# Side-chain replacements in a minibinder against a probable dihydroneopterin aldolase

The target was the probable dihydroneopterin aldolase of Chlamydia pneumoniae.

Target sequence: MIAIERYQLIISKFRMWLFLGCSVEERHFKQPVLISVTFSYNEVPSACLSDKLSDACCYLEVTSLIEEIANTKPYALIEHLANELFDSLVISFGDKASKIDLEVEKERPPVPNLLNPIKFTISKELCPSPVLSA

Starting binder sequence: NKVVNASPGASVEAELEDNEITVTIDFFEDGKKVKRAVIDDFLTPEGAEVEDVYVKIEQDPNDPDNAMVTVYAKVGGEPYRAYSPVNKSEAEPQ

Computed backbone of the complex, before any changes:
């Protein structure tokens, strides 16, 4: 039996301080928001073989893009922030990965008795469908 | 560095040192300090200057041993607020 190889680049819990949410408090006070991105590859990425930055998903470029998109406006919905981030990640890096996973998390949600973070996730396969679906 | 006490059974004080906020809560019974709690895990942006700290404490009307500490400040020039729960029964005896 041949095991399926998996390659991933994980940018975990990039923290930003954002206005995010609909409440009066969320419109007025920035909160810590954690953004995580996973790039998955179905075969060995070119960067593994070439040692060239131009062949990789550069994590400095990824975090810069996240900052740019997250700071365009004081988003009302975590879902919309996540969608705008995800669409931009696909545009910029979708050619280099087989799958992108995004998680957006309110690390310290401004709900006094809410004990755990609030999360929203998006996951999308970017490769062509398997032969059976064609 | 400013302190606001909003509960007759407790006092609350904030200290600001090296841009880190520490809150001390003292609980009283019959005018005597009986318990103390310290909260020092307030998250602020790295490198941002912390100023104008306010703190208050409010008891849960359904469970007076549970209270909520609210910290207000100006951090990196912007309004900041954080919540931290505190429970009198879990505080250190004095």
């Amino acid at each position: 039996m041949i095991a399926i190889e998996r390659y991933q680049l994980i940018i975990s819990k990039f923290r930003m301080w954002l206005f995010l949410g609909c409440s009066v408090e969320e419109r007025h006070f920035k909160q810590p928001v954690l953004i995580s991105v996973t790039f998955s590859y179905n075969e060995v990425p070119s960067a593994c073989l070439s040692d060239k930055l131009s062949d990789a998903c550069c994590y400095l470029e990824v975090t810069s893009l996240i900052e740019e998109i997250a700071n365009t406006k004081p988003y009302a919905l975590i879902e919309h922030l996540a969608n705008e981030l995800f669409d931009s990640l696909v545009i910029s890096f979708g050619d280099k990965a087989s799958k992108i996973d995004l998680e957006v998390e309110k690390e310290r949600p401004p709900v006094p008795n809410l004990l755990n973070p609030i999360k929203f996730t998006i996951s999308k396969e970017l490769c062509p469908s398997p032969v059976l679906s064609a | 560095n400013k302190v606001v006490n909003a509960s007759p059974g407790a006092s609350v004080e904030a200290e600001l040192e090296d841009n880190e906020i520490t809150v001390t809560i003292d609980f009283f019974e019959d005018g005597k300090k009986v318990k103390r709690a310290v909260i020092d895990d307030f998250l602020t942006p790295e490198g941002a200057e912390v100023e104008d700290v306010y703190v208050k404490i409010e008891q849960d009307p359904n469970d007076p041993d549970n209270a909520m500490v609210t910290v207000y400040a100006k951090v990196g020039g912007e309004p900041y607020r954080a919540y931290s729960p505190v429970n009198k029964s879990e505080a250190e005896p004095q």

Every structure and outcome here came from computational prediction, not from measurement.

(1) The first variant carried Y83R, in strand 7 of the binder, and it ranked far worse than the starting design, our initial baseline. Tyr83 had rested against the target's Pro110 and Pro112, whereas with arginine the binder could not be placed reliably. Aromatic rings pair well with prolines, so in this setting the tyrosine may have been a needed anchor. The baseline stayed as it was.

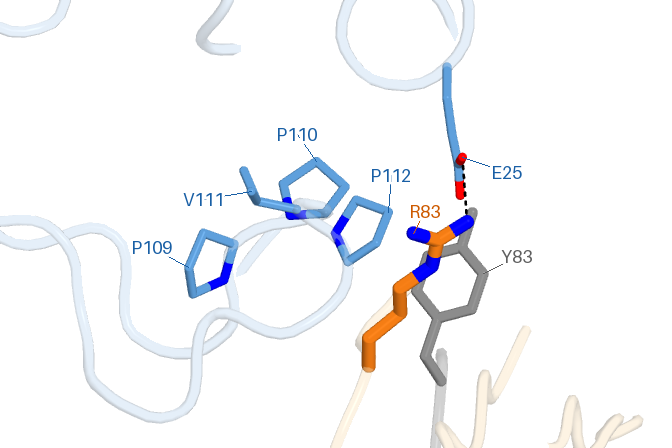
Y83R is shown with the old side chain in gray, the new one in orange, and target residues Glu25 and Pro109 to Pro112 in blue. These views use one predicted model apiece and draw its polar contacts as dashes; the text goes by what most predictions agree on, which may be fewer bonds.

(2) Next came A82D, one position earlier in the same strand, which was predicted to be neutral. The alanine had made no lasting contact. Asp82 formed a salt bridge with the target's Arg108, and the backbone of binder Tyr83 hydrogen bonded to that arginine too. However, binder Glu78 lost its salt bridge to target Lys30, so gains and losses may have cancelled. The replacement was not kept.

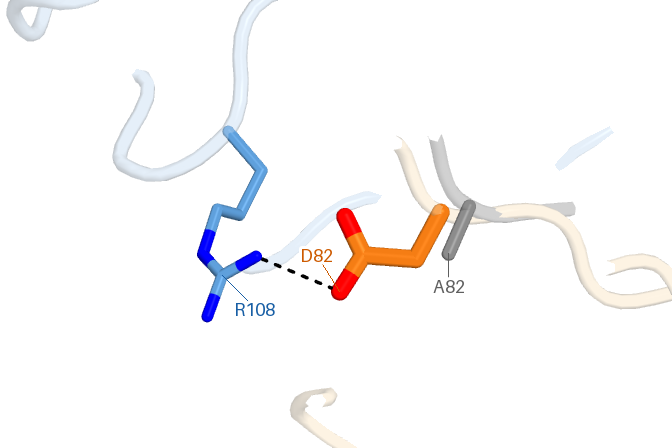
A82D is shown beside the target's Arg108.

(3) This variant combined Q59R in strand 5, A67F and Y72F in strand 6, and R81M in strand 7, and it ranked about level with the baseline. Binder positions 59 and 67 stayed out of contact. Phe72 kept the tyrosine's contact with target Phe29 and added Glu25. Met81 gave up the arginine's salt bridge to target Glu25, but lay against Glu25, Glu26 and Phe29 and made a main-chain hydrogen bond with Lys30. The binder shifted, and its Leu43 left the target's Arg15, Trp17 and Pro32, perhaps offsetting the gains. The set was not adopted.

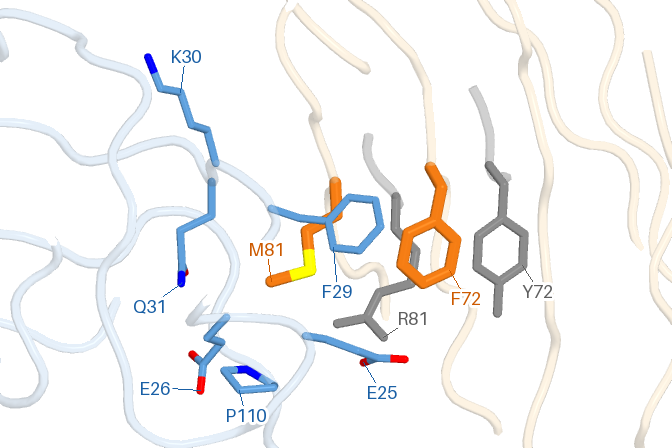
R81M and Y72F appear with target residues including Glu25, Glu26, Phe29 and Lys30.

(4) Tried alone, R81M gave a far poorer predicted binder. The binder's Arg81 had leaned on the target's Phe29 while pairing its charge with Glu25, and with methionine no dependable binding arrangement emerged. The starting interface probably relied on that salt bridge, and the accompanying replacements in the previous variant had apparently made its loss tolerable. The baseline was unchanged.

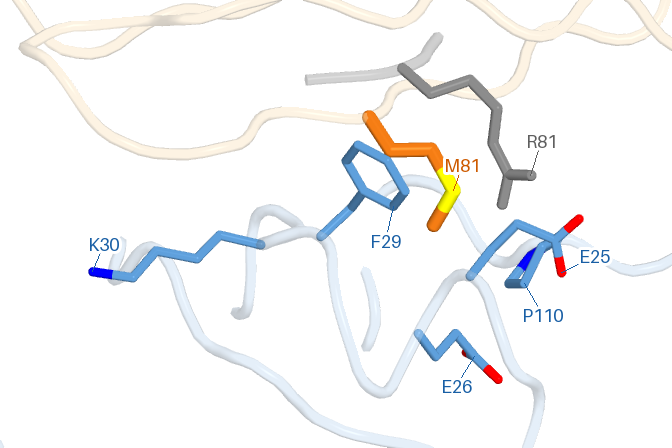
R81M is drawn with the target's Glu25, Glu26, Phe29, Lys30 and Pro110.

(5) Four replacements along strand 7, R81M, A82D, Y83R and P85H, together outperformed the baseline in silico by a wide margin. The binder settled into a shifted position. Its Met81 nestled among the target's Glu25, Glu26, Phe29 and Gln31, with a backbone-to-backbone hydrogen bond to Lys30, and its Asp82 paired with target Arg108. Arg83 kept contact with target Pro110, formed a salt bridge with Glu25 and hydrogen bonded to the backbone of Arg108. Where Pro85 had made no steady contact, His85 met the target's Pro112 and Leu115 and bonded to the backbone of Leu114. Elsewhere, binder Lys56 reached target Glu25, and binder Asp60 reached Pro112 and Asn113.

Notice that R81M and Y83R had each ranked far worse alone. One plausible reading is that the binder's residues traded jobs, with Arg83 taking over the salt bridge from position 81 and His85 taking over a proline contact from position 83. No single replacement could be given the credit, and all four were carried forward as the new baseline.

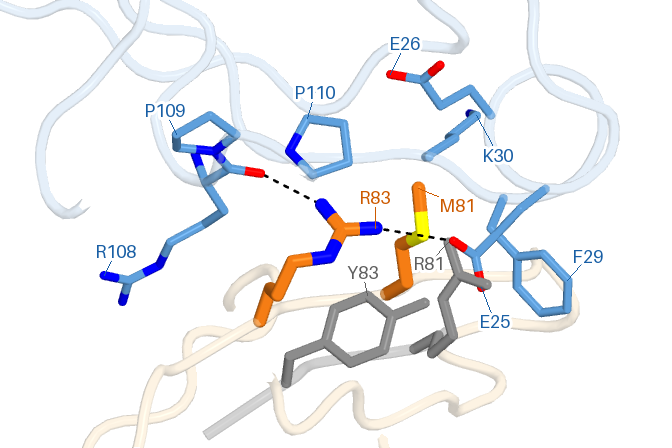
R81M and Y83R are shown with target residues including Glu25, Phe29, Arg108 and Pro110.

(6) The next variant joined L43W, in a loop, with Y72I, D82L and R83F, and it ranked far worse than the new baseline. Trp43 covered much the same target patch as the leucine had. Ile72, however, lacked the tyrosine's hydrogen bond to target Glu25, while Leu82 and Phe83 gave up salt bridges to the target's Arg108 and Glu25, respectively. Taking polar partners away from charged residues was a likely cause, although the four effects could not be separated. None of these replacements was kept.

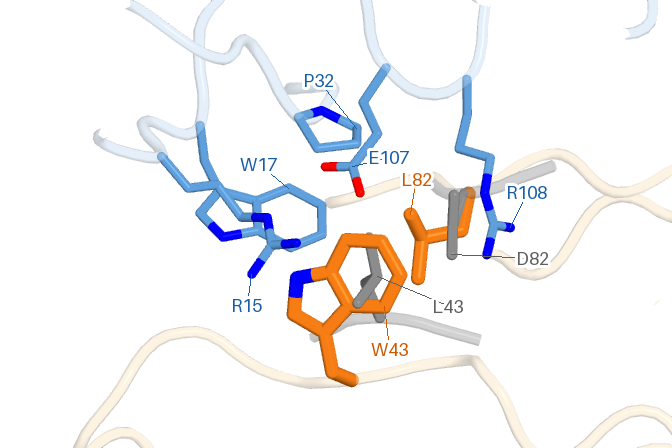
L43W and D82L appear with the target's Arg15, Trp17, Pro32, Glu107 and Arg108.

(7) Y54R, in strand 5, was predicted to be strongly deleterious and was dropped. Both side chains only grazed the target's Phe29, so the local contacts explained little. Farther away, binder Leu43 lost its nonpolar contacts with the target's Arg15, Trp17 and Pro32. This suggested that the incoming arginine acted indirectly, by disturbing how the binder sat.

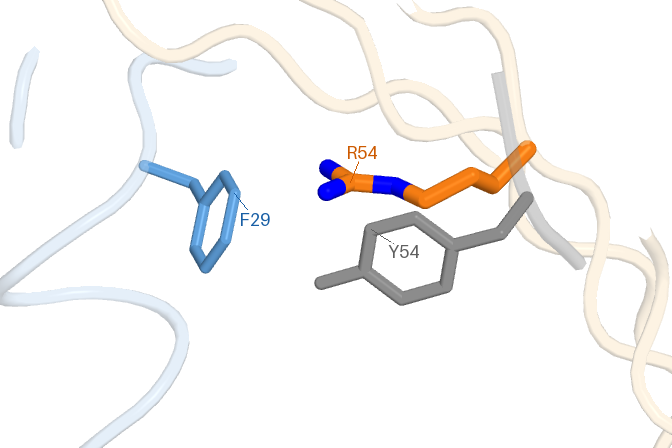
Y54R is shown near the target's Phe29.

(8) With I25V, in the binder's strand 3, the ranking was essentially unchanged. Neither isoleucine nor valine, which is one carbon smaller, engaged the target. Binder Met68 slipped away from the target's Val111 and Pro112 at no evident cost, and the baseline kept its isoleucine.

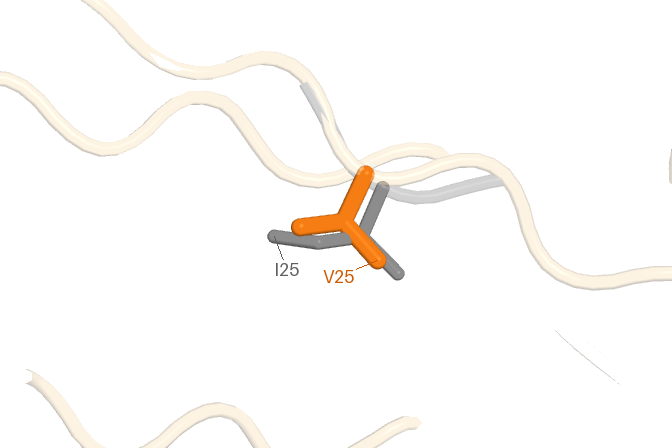
The binder's I25V is shown with no target residue close enough to draw.

(9) T70Y, in strand 6, underperformed in silico. The threonine had brushed the target's Glu25, but the larger tyrosine found no stable partner. Binder Tyr72 also lost its hydrogen bond to that glutamate, and binder Arg83, despite gaining polar contacts, came near the like charge of target Lys106. The ring may have unsettled the polar network around it, and Thr70 was retained.

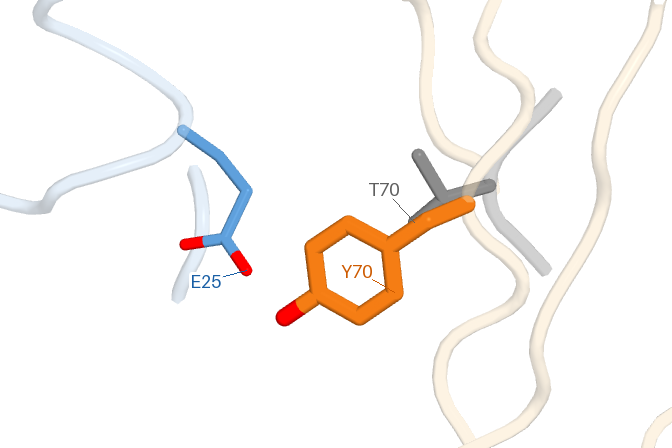
T70Y is drawn with the target's Glu25.

(10) A73Y, also in strand 6, gave a better predicted binder. Alanine had made no steady contact, whereas the tyrosine just reached the target's Trp17. Binder Leu43 added a contact with target Glu107, and binder Pro79 lost one with Phe19. The new ring may have helped fill the space beside the tryptophan, though so light a touch was thin evidence. A73Y joined the baseline.

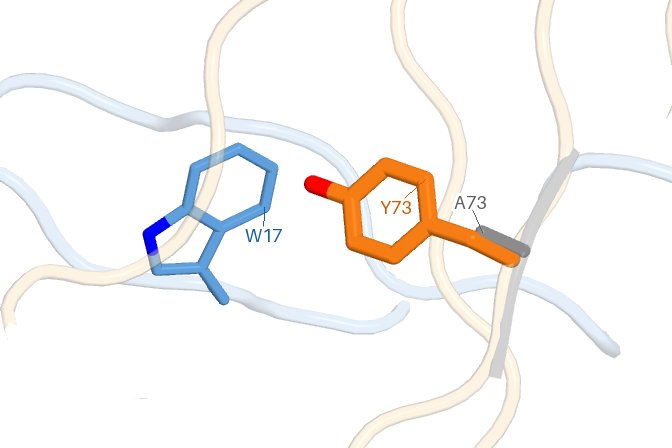
A73Y is drawn with the target's Trp17.

(11) I25V was then tried on the updated baseline and was again predicted to be neutral. This binder position remained clear of the target, and binder Met68 once more lost contact with target Pro112, which therefore looked dispensable. The valine was not carried forward.

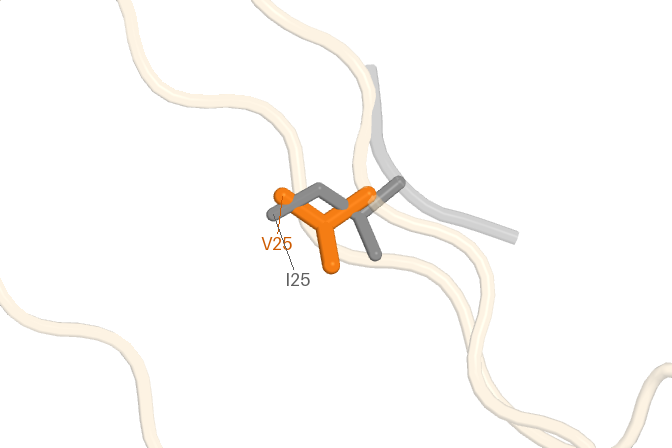
I25V is shown within the binder, with no target residue near enough to appear.

(12) Back in strand 7, M81H ranked worse. Histidine preserved the main-chain bond to target Lys30 and even added a hydrogen bond to Glu25, but it lost the methionine's contact with Glu26. Binder Arg83 also lost its bond to the backbone of target Arg108. A flexible methionine probably fitted this surface more closely than a rigid, polar ring could, and Met81 stayed.

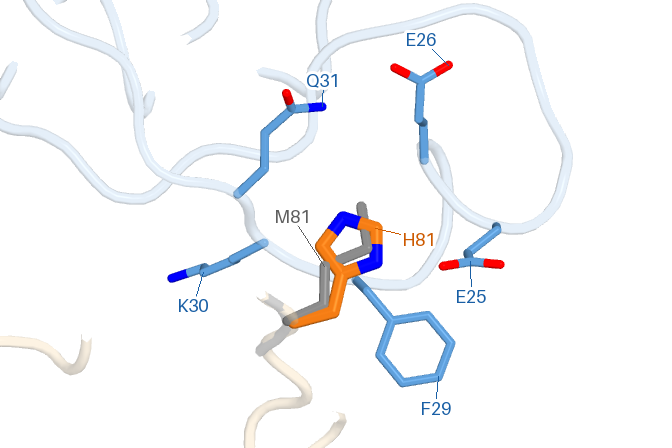
M81H appears among the target's Glu25, Glu26, Phe29, Lys30 and Gln31.

(13) The loop replacement L43E produced a poorer predicted binder. Leucine had spanned the target's Arg15, Trp17, Pro32, Glu107 and Arg108, while glutamate held only Arg15, with which it formed a salt bridge. The backbone of nearby binder Asp41 lost its hydrogen bond to target Arg108 as well. The new charge pair apparently could not repay the lost nonpolar contact, so the leucine remained.

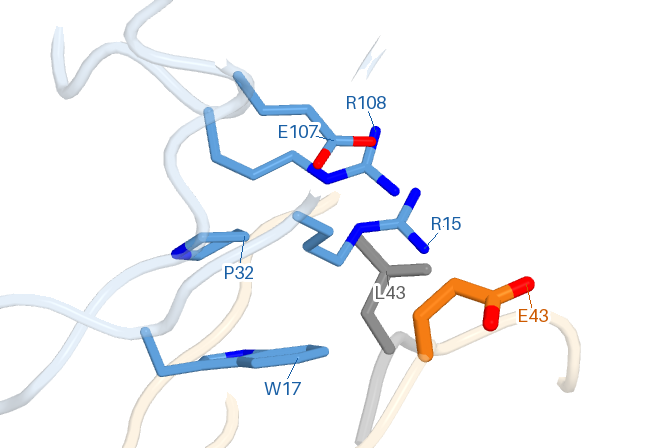
L43E is shown with the target's Arg15, Trp17, Pro32, Glu107 and Arg108.

(14) S7Y, in a loop near the binder's amino terminus, was predicted to be beneficial. Neither serine nor tyrosine made a persistent contact with the target, and the only interface change was that binder Met68 parted from target Pro112. The contacts did not explain this improvement. S7Y became part of the baseline.

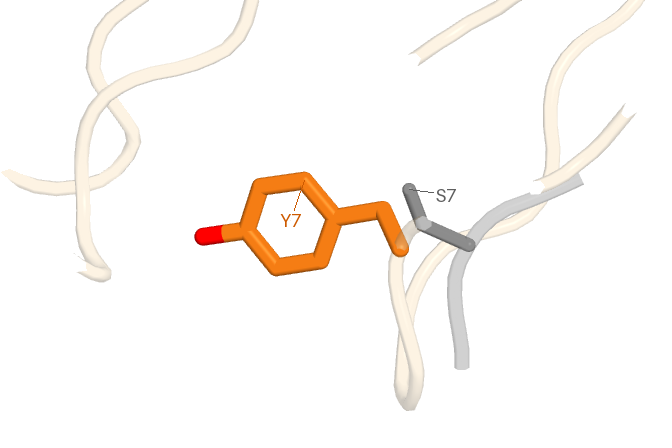
The binder's S7Y is shown with no target residue close enough to draw.

(15) Returning to binder position 43, L43R underperformed the baseline in silico. The arginine formed a salt bridge with target Glu107, but it sat close to the positive charges of Arg15 and Arg108 and gave up the leucine's contacts with Trp17 and Pro32. Each sign of charge had now found a partner here and still ranked worse, which suggested that the nonpolar part of this patch mattered most. Leu43 was kept.

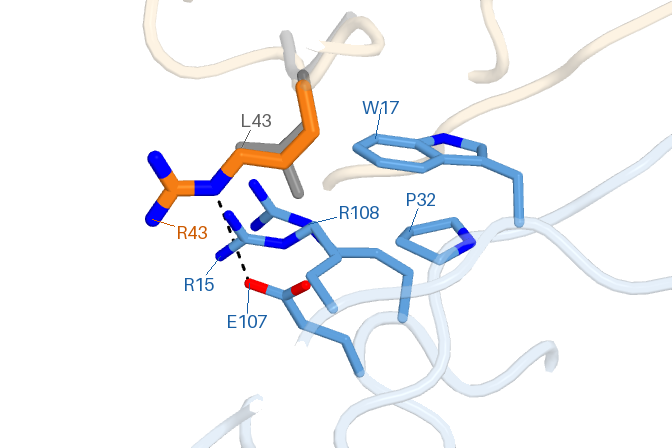
L43R appears with the target's Arg15, Trp17, Pro32, Glu107 and Arg108.

(16) Y80Q, in strand 7, ranked far worse. Like the tyrosine, glutamine touched the target's Trp17 and Lys30, but binder Leu43 came away from Arg15, Trp17 and Pro32, and new polar contacts elsewhere did not compensate. The broad aromatic ring may have held together a hydrophobic cluster around the tryptophan in a way that an amide could not. The baseline retained Tyr80.

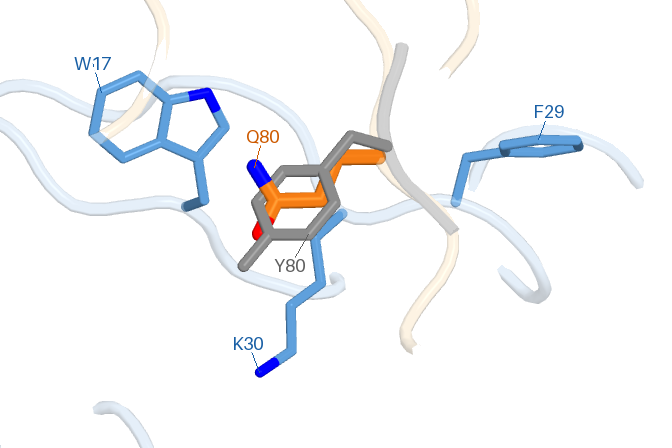
Y80Q is drawn with the target's Trp17, Phe29 and Lys30.

(17) Another variant brought together V12A in strand 2, F28L in strand 3, V50L in a loop and V55A in strand 5, and it ranked on a par with the baseline. None of these binder positions engaged the target before or after. The backbones of binder Asp41 and Arg83 lost hydrogen bonds to target Arg108, and binder Leu43 lost Trp17 while keeping the rest of its patch. Those losses seemed tolerable, but the set was not adopted.

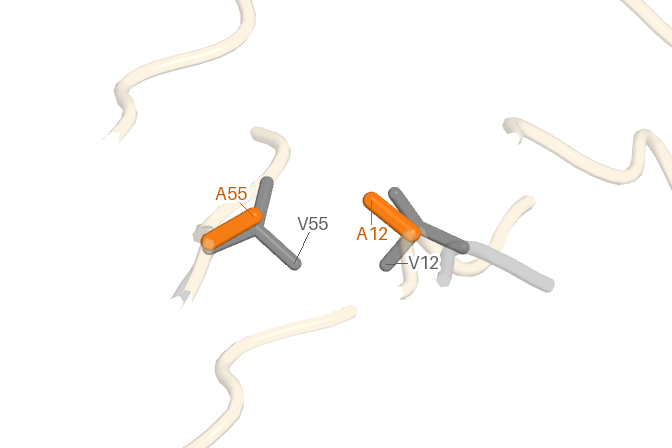
V12A and V55A are shown with no target residue near enough to appear.

(18) Y54E, in strand 5, was predicted to be neutral and was not kept. Glutamate lost the tyrosine's faint contact with target Phe29, while binder Asn66 and Met68 picked up the target's Asn113 and Pro112, respectively. The ring thus appeared unnecessary, and the earlier result with Y54R more likely reflected the arginine's charge or length, although the baselines differed.

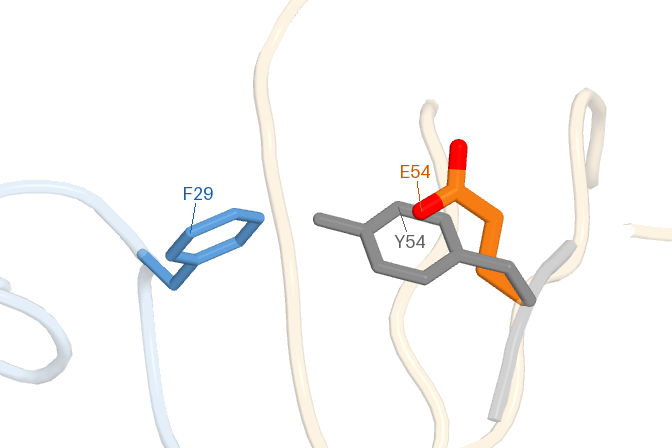
Y54E is shown with the target's Phe29.

(19) L43E, repeated on the baseline that now carried Tyr7, again ranked worse. This time the glutamate touched target Trp17 as well as pairing with Arg15, but it still lacked the leucine's contacts with Pro32, Glu107 and Arg108. Binder Asp41 again lost its backbone bond to target Arg108. The repeat supported a preference for a nonpolar side chain here, and the baseline stood.

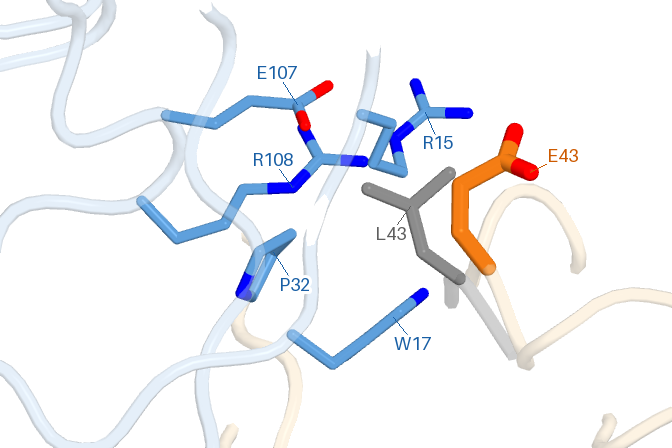
L43E is drawn among the target's Arg15, Trp17, Pro32, Glu107 and Arg108.

The best design overall was variant 14, which carried S7Y, A73Y, R81M, A82D, Y83R and P85H. It ranked far better than the starting design, and its interface was predicted with confidence.

Final binder sequence: NKVVNAYPGASVEAELEDNEITVTIDFFEDGKKVKRAVIDDFLTPEGAEVEDVYVKIEQDPNDPDNAMVTVYYKVGGEPYMDRSHVNKSEAEPQ

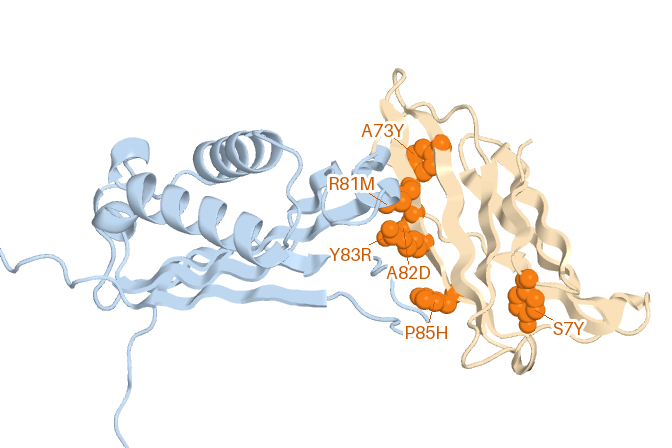
The whole final complex is shown with the target in pale blue, the binder in pale orange and the side chains that differ from the start as orange spheres.

So what did this target want from a binder? The predictions favored an interface carried by strand 7, with the backbones of binder Pro79 and Met81 bonded to target Lys30. Along that strand they favored an aromatic ring at 80 against target Trp17, a flexible methionine at 81 against Glu26 and Phe29, an acid at 82 for Arg108, an arginine at 83 for Glu25, and a histidine at 85 for the target loop from Pro112 to Leu115. The last four were favored as a set, since the three tried singly were predicted to be neutral or strongly deleterious.

Beyond that strand, the predictions favored leucine at binder position 43, over the target's Trp17 and Pro32, and the best design had Lys56 and Tyr72 as further polar partners for target Glu25. Tyrosines at binder positions 7 and 73 also helped, for reasons the contacts left unclear. The binder changes to avoid, by these predictions, were either charge at 43, arginine at 54, a bulky tyrosine at 70, glutamine at 80, histidine at 81, and probably the joint replacement of the polar groups at 72, 82 and 83 with hydrophobic ones.